# Interface mutations in a nanobody against a Carnobacterium ASCH domain-containing protein

The site on this ASCH domain-containing protein from Carnobacterium mixes charged side chains, exposed backbone and hydrophobic patches. A binder has to cover the nonpolar surface while supplying partners for the polar groups it takes out of water.

Target sequence: MINESAKELWENFNLQIPNLPSHYELLSFGDNESTANEAAALVLEGLKTARTTLLSEYEDNDRPVPQKGDYSIILDGNQQAIGVVQTLKVSIMPFDEVTDEIAYEEGEGDRTLTNWRKVYQPYFQHQCENKNQLFSTTMEIVCEQFELVYAA

Starting nanobody: QVQLVESGGGLVQPGGSLRLSCAASGFSYGGGIRPAMGWFRQAPGQGLEAVAAIGTHMGTTEYADSVKGRFTISRDNSKNTLYLQMNSLRAEDTAVYYCAAARSLRRIIDGEPDYWGQGTLVTVSS

A model of the two together, with the target as the first chain:
């Protein structure tokens, strides 16, 4: 299904930057409306400039890992497009090697690594359980850093 | 060119109030991105301290612990003006106050704004 809010936002962005690629990803955060809205607000304010995803989420769904220069449209909890981000850097590392810098850039809570682990370990464990897999802190995390380049 | 012009500083007694203004103009970050803004201060013999910050898109505010509950940051986007309402002023609030702007709220919070005003002096003295 085509997201009409995203299509309109992309068309408006394209008016400012000619020769944009025809492809973009849609990006929603978390697993509920409230979490998605909170994360989207953090992106709009520039407090959230990174996200972390289990590498297996890309591999299991035959999705390419993001690359520098890729564009993504950020959706809120109501599937409404709120802005465009561009990927600046992608790193892959074990969960237990995620850094204070990445946690700060995820932007959630007090932005500490301790808080990041408290939030994301259960989140990743649940994803693994849904696939009948056991989570390990040595599993690889895709750490994507990005910046907001267009806002509705 | 980007300009940030502060006003409203002066001499005030302890317990008093003062309202600072910062007229902003000339911003172009592109892509509909409006600046995050903030206030910093530098007391005599001290380093620069972030006082308060406000985001543009969502209006998120952040305050230093030393001013929380006493100072209020706000903005009027129609006038491109940033404000700092300072209540219950103390001698420790004496400083030069600087308006600042950045591409994102995080840059203000991290003490790395893109643009600075020239500053306005606030003196809190009996």
């Amino acid at each position: 299904m085509i997201n009409e809010s995203a299509k309109e936002l992309w068309e408006n962005f394209n008016l400012q930057i000619p020769n944009l690629p025809s492809h973009y990803e849609l990006l929603s955060f978390g697993d509920n409306e409230s979490t998605a809205n909170e994360a989207a607000a953090l992106v709009l304010e520039g407090l959230k400039t990174a996200r972390t995803t289990l590498l297996s989420e890309y591999e299991d769904n035959d999705r390419p890992v993001p690359q520098k220069g890729d564009y993504s449209i950020i959706l809120d909890g109501n599937q409404q497009a709120i802005g465009v981000v561009q990927t600046l850097k992608v790193s892959i590392m074990p969960f237990d090697e995620v850094t204070d810098e990445i946690a700060y850039e995820e932007g959630e809570g007090d932005r500490t690594l301790t808080n990041w682990r408290k939030v994301y370990q259960p989140y990743f464990q649940h994803q693994c359980e849904n696939k009948n897999q056991l989570f390990s802190t040595t599993m690889e995390i895709v750490c994507e850093q990005f910046e907001l380049v267009y806002a509705a | 060119q980007v300009q940030l012009v502060e006003s409203g500083g002066g001499l005030v007694q302890p317990g008093g109030s003062l309202r600072l203004s910062c007229a902003a103009s000339g911003f172009s970050y592109g892509g509909g991105i409006r600046p995050a803004m903030g206030w910093f201060r530098q007391a005599p013999g001290q380093g620069l301290e972030a006082v308060a910050a406000i985001g543009t898109h969502m209006g998120t505010t952040e305050y230093a612990d030393s001013v929380k509950g006493r100072f209020t940051i706000s903005r009027d986007n129609s006038k491109n003006t940033l404000y700092l309402q300072m209540n219950s002023l103390r001698a420790e609030d004496t400083a030069v106050y600087y308006c600042a702007a950045a591409r994102s709220l995080r840059r203000i919070i991290d003490g790395e704004p893109d643009y600075w005003g020239q500053g306005t002096l606030v003196t809190v003295s009996s």

All structures, and every judgment that binding rises, falls or holds, are computed rather than measured. Numbering runs sequentially along each chain, not by an antibody scheme. Each mutant is built on and compared with the working design, initially the starting nanobody.

## 1. G31F/M58L/E62Y/R106L

Binder Gly31 hydrogen-bonds to target Gln16 and Ala151, Met58 covers target Ala41, Leu44 and Glu45, Glu62 pairs with target Arg111, and Arg106 meets target Thr49 and Tyr104. With all four replaced, the target is predicted to find the nanobody a far looser partner. No reliable pose emerges, and the loss cannot be assigned to one mutation.

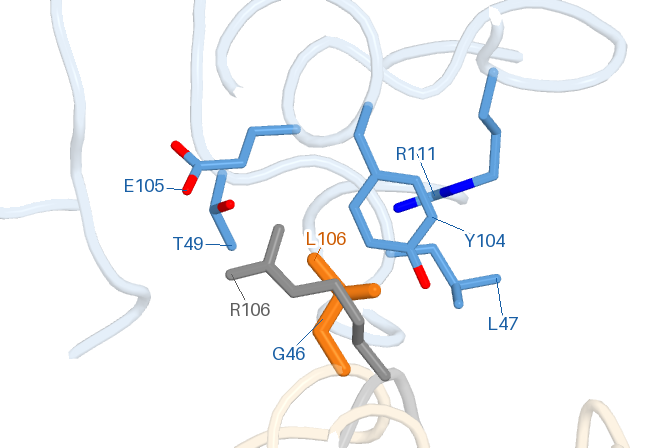
R106L is shown with the old side chain in gray, the new in orange, and target residues including Thr49 and Tyr104 in blue. The close-ups each come from a single predicted structure, whose polar contacts are dashed; the text follows the consensus of the predictions, so the two can differ.

## 2. G32L/I33Y/M58H/G59L

Binder Gly32 grazes target Ala151, Ile33 rests on target Leu148 and Val149, and the Met58 and Gly59 backbones hydrogen-bond to target Glu45. When these mutations are made, predicted binding goes down sharply. The complex is uncertain, although replacing two glycines could restrict the shapes their loops adopt.

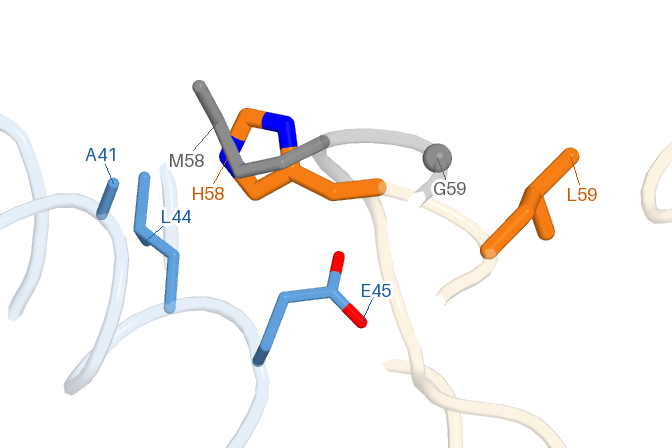
M58H and G59L are shown beside target Ala41, Leu44 and Glu45.

## 3. R106G

Binder Arg106, in CDR3, hydrogen-bonds to target Thr49 and lies against it and target Tyr104. If glycine is introduced, the computed verdict is severe impairment. No dependable pose remains, plausibly because both the polar tip and the long packing surface are gone.

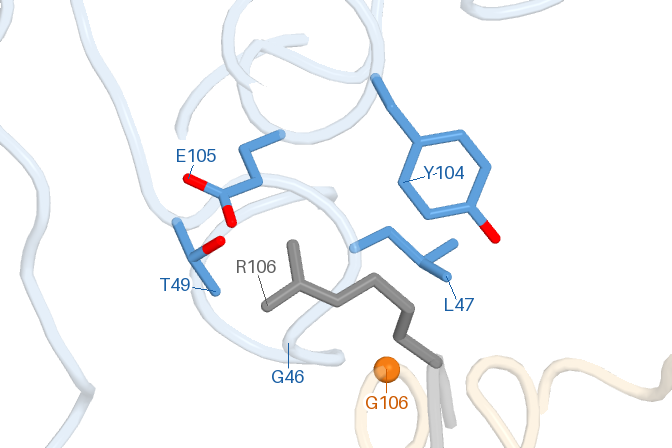
R106G is shown near target Thr49, Tyr104 and Glu105.

## 4. S104A

Binder Ser104 sits against target Gly46. With alanine here, the nanobody is expected to be a looser partner. Its placement is unresolved, and since the serine has no modelled hydrogen bond to the target, the contacts do not explain the loss.

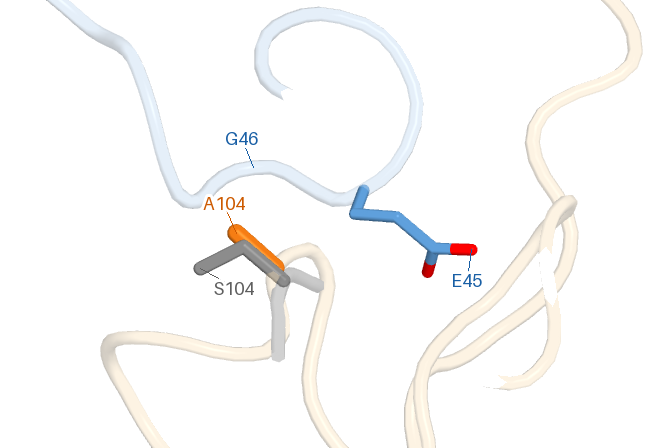
S104A is shown with target Glu45 and Gly46.

## 5. I33L/H57Y/S104A

Binder Ile33 contacts target Leu148 and Val149, His57 target Leu44, and Ser104 target Gly46. With all three mutated, predicted binding stays about level, and the working design is kept.

The new side chains retain those contacts. Binder Tyr57 gains a backbone hydrogen bond to target Glu45, Thr56 bonds to the target backbone at Leu44 and Glu45, and the bond to target Ala151 passes from Gly31 to Gly32. These gains may offset the loss of binder Glu62's salt bridge and Arg103's bond to target Leu148.

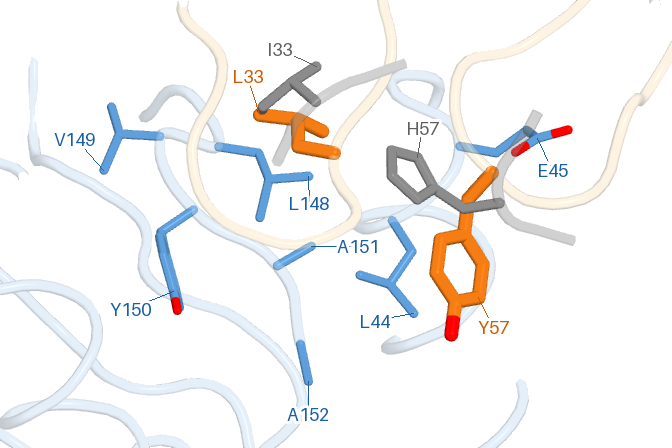
I33L and H57Y are shown with target Leu44, Glu45, Leu148 and Val149.

## 6. T60V/L105H/R106K

Binder Thr60 and Leu105 hydrogen-bond through their backbones to target Glu45, Leu105 touches target Leu47, and Arg106 engages target Thr49 and Tyr104. The predicted verdict on these mutations is strong impairment, with no trustworthy pose. Keeping a positive charge at position 106 is apparently insufficient in this combination.

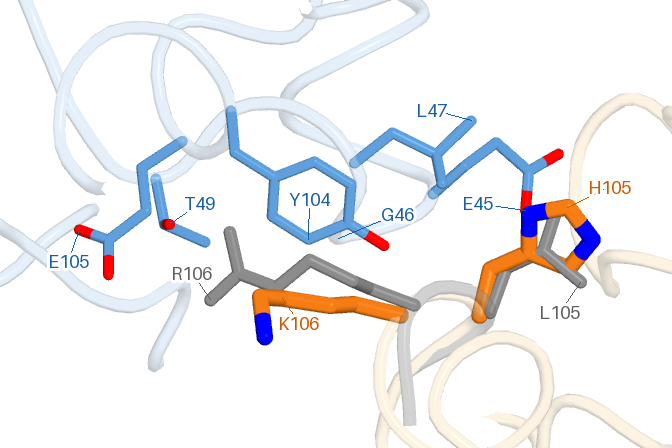
R106K and L105H are overlaid on the working design's pose near target Leu47, Thr49 and Tyr104.

## 7. L105N

Binder Leu105 leans on target Leu47 and bonds backbone to backbone with target Glu45. Asparagine makes the nanobody a much looser predicted partner. No clear pose is obtained, but a polar amide is probably a poor substitute in a contact between leucines.

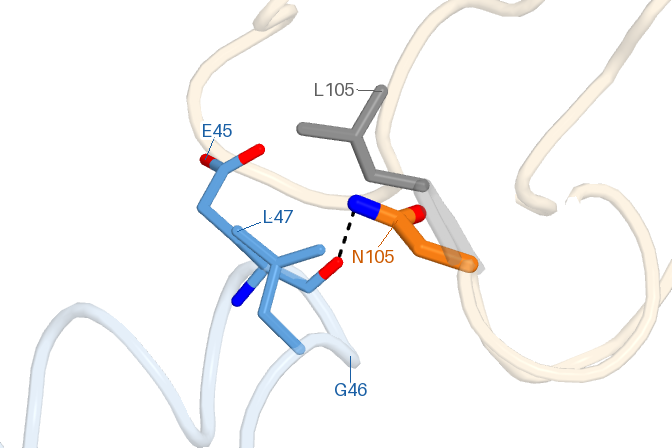
L105N is shown beside target Glu45, Gly46 and Leu47.

## 8. R103I

Binder Arg103 hydrogen-bonds to the backbone of target Leu148. With isoleucine, computed binding falls steeply. The arrangement is uncertain, though a likely cause is that a hydrocarbon side chain cannot donate this bond.

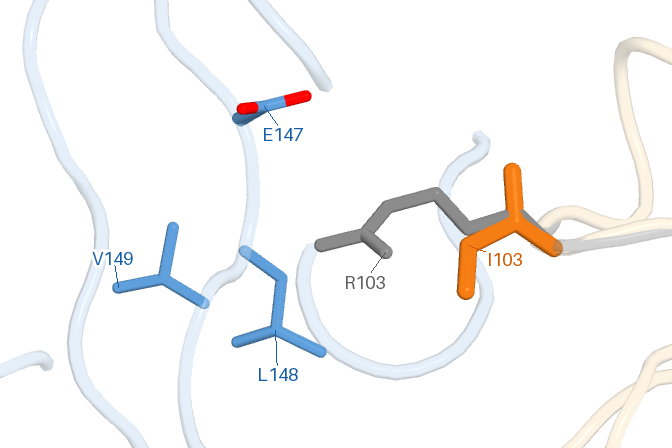
R103I is overlaid on the working design's pose beside target Glu147, Leu148 and Val149.

## 9. H57V

Binder His57, in CDR2, rests on target Leu44. If valine is introduced, the modelled verdict is impairment. No convincing pose results; a short, β-branched side chain may fit here less well than a flat ring.

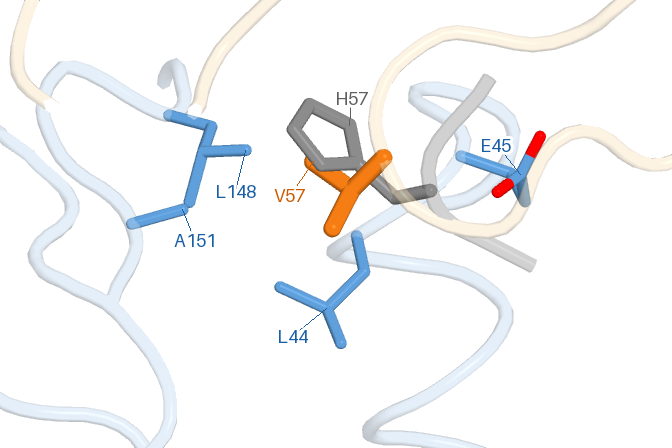
H57V is shown with target Leu44, Glu45, Leu148 and Ala151.

## 10. T56Y/H57N/T60Y/R106M

Binder Thr56 brushes target Glu45, Thr60 bonds to it, His57 touches target Leu44, and Arg106 reaches target Thr49 and Tyr104. The target is expected to find this mutant a looser partner. Methionine lacks arginine's hydrogen-bond donors, but with four mutations and no settled pose, the cause remains open.

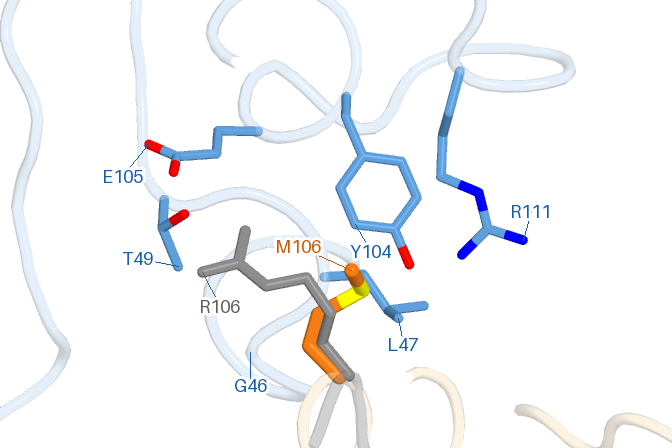
R106M is overlaid on the working design's pose near target Thr49 and Tyr104.

## 11. G31A/H57W/E62P/R103N

Binder Gly31 bonds to target Gln16 and Ala151, while His57, Glu62 and Arg103 meet target Leu44, Arg111 and Leu148, respectively. After these mutations, predicted binding drops greatly. The geometry is undetermined, though proline necessarily removes the salt bridge and might distort the backbone.

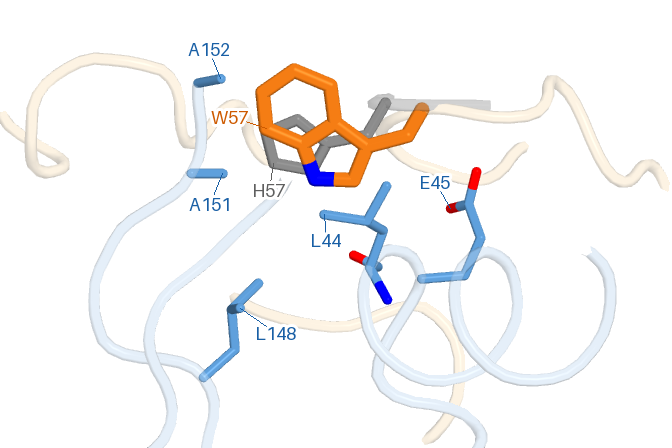
H57W is shown among target Leu44, Glu45, Leu148 and Ala151.

## 12. H57Y/M58V/S104A

Binder His57 touches target Leu44, Met58 spans target Ala41, Leu44 and Glu45, and Ser104 meets target Gly46. The computed verdict is improvement, and this mutant becomes the working design.

Binder Tyr57 adds contact with target Ala151 and a backbone bond to target Glu45. Val58 releases target Leu44, Ala104 stays on target Gly46, and Thr60 loses its packing against target Glu45. Mutant 5 shares H57Y/S104A, so the smaller valine may help accommodate tyrosine, but that mutant also carries I33L and does not isolate the effect.

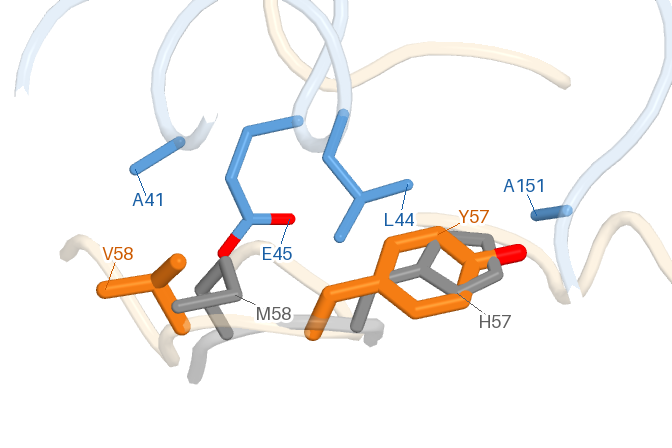
M58V and H57Y are shown with target Ala41, Leu44, Glu45 and Ala151.

## 13. T56G

Binder Thr56 now hydrogen-bonds through its backbone to target Glu45. With glycine, the nanobody is predicted to be a tighter partner, and the mutation is carried forward. The bond persists, while binder Tyr57 and Thr60 gain packing against that glutamate. Removing the side chain probably lets CDR2 settle closer around it.

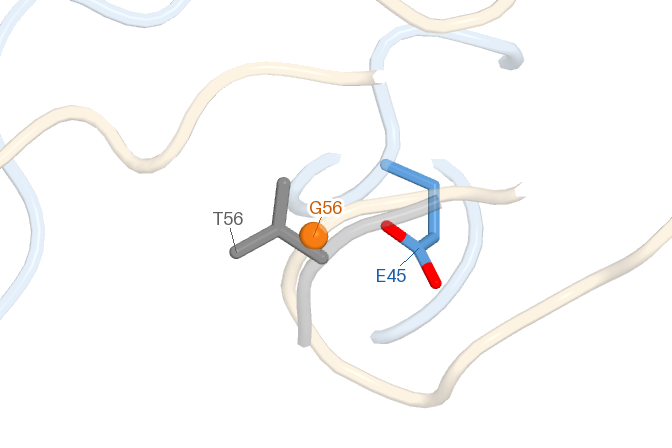
T56G is shown beside target Glu45.

## 14. Y57I/T60K/L105I

Binder Tyr57 contacts target Leu44, Glu45, Leu148 and Ala151, Thr60 target Glu45, and Leu105 target Glu45 and Leu47. With these mutations, modelled binding goes far down.

Ile57 packs against target Leu44 alone, and binder Ile33 leaves target Tyr150. Added contacts from binder Lys60, Ile105 and Val58 to target Leu47, Glu45 and Leu44, respectively, apparently do not compensate. Trading a ring for a β-branched residue may contribute, as in mutant 9.

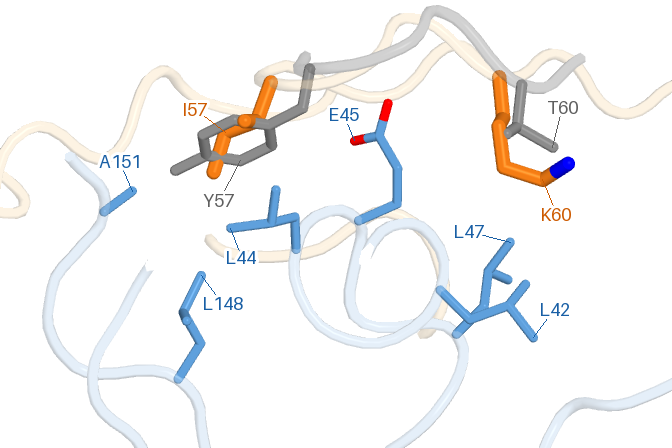
Y57I and T60K are shown with target Leu44, Glu45, Leu47 and Leu148.

## 15. T60H

Binder Thr60 lies against target Glu45 and bonds to it through the backbone. For histidine, the predicted verdict is essentially no change, so threonine stays. His60 keeps both interactions and also reaches target Leu47, suggesting that this extra contact adds little.

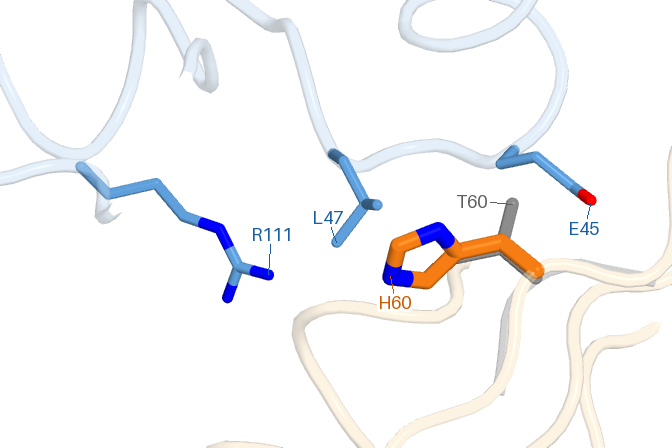
T60H is shown near target Glu45, Leu47 and Arg111.

## 16. G31Y/I33F/Y57H/A104N

Binder Gly31 bonds to the backbone of target Ala151, Ile33 covers target Leu148 through Tyr150, Tyr57 spans target Leu44, Glu45, Leu148 and Ala151, and Ala104 touches target Gly46. The target is predicted to find this mutant a tighter partner, and it becomes the working design.

Tyr31 keeps the backbone bond and adds packing against target Gln16, Ile17 and Tyr150. Phe33 retains target Leu148 and Val149, His57 keeps target Leu44 and the Glu45 bond, and Asn104 stays on target Gly46. Binder Thr60 releases target Glu45 as Leu105 packs against it, and Arg106 gains a bond to the target's Gly46 backbone and contact with its Leu47. The added aromatic surface and a closer CDR3 may both help, but no mutation is tested alone.

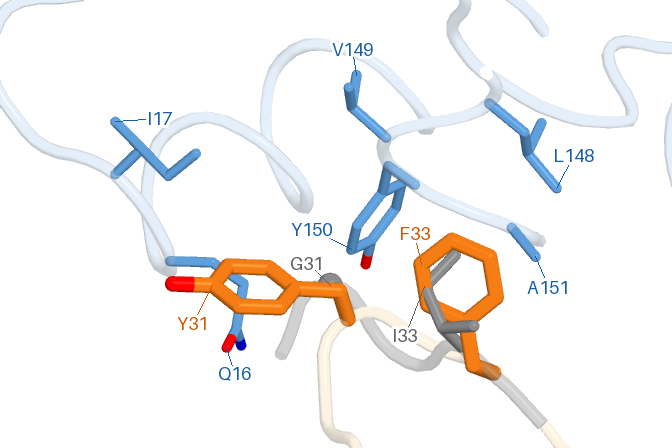
G31Y and I33F are shown with target Gln16, Ile17 and Leu148 through Ala151.

## What the predictions favor

Mutant 16 is the best design overall, with far better predicted binding than the start and a confidently modelled interface. Its net mutations are G31Y/I33F/T56G/M58V/S104N.

Final sequence: QVQLVESGGGLVQPGGSLRLSCAASGFSYGYGFRPAMGWFRQAPGQGLEAVAAIGGHVGTTEYADSVKGRFTISRDNSKNTLYLQMNSLRAEDTAVYYCAAARNLRRIIDGEPDYWGQGTLVTVSS

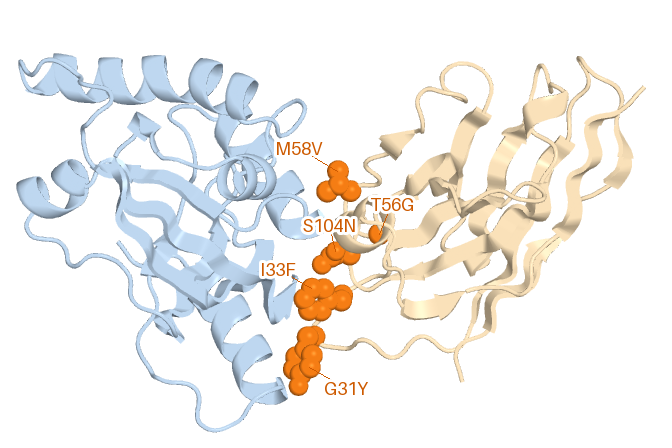
The final complex is shown with the target pale blue, the binder pale orange, and side chains differing from the start as orange spheres.

The predictions favor a binder that surrounds target Glu45 with backbone hydrogen bonds, from positions 56 through 59 and 105. Glycine is preferred to threonine at 56. Histidine or tyrosine suits 57, against target Leu44, alongside a compact valine at 58, while 60 accepts threonine or histidine.

In CDR3, they favor hydrophobic Leu105 against target Leu47 and the long, hydrogen-bonding Arg106 at target Thr49 and the nearby backbone. Binder Glu62 and Asp110 supply polar partners for target Arg111 and Tyr104. Aromatic residues at binder positions 31 and 33 cover target Ile17 and Leu148 through Tyr150, though their support, like that for binder Val58 and Asn104, comes only from combined mutations.

The predictions argue against removing the binder's arginines at 103 and 106, making 105 polar, or placing a β-branched residue at 57.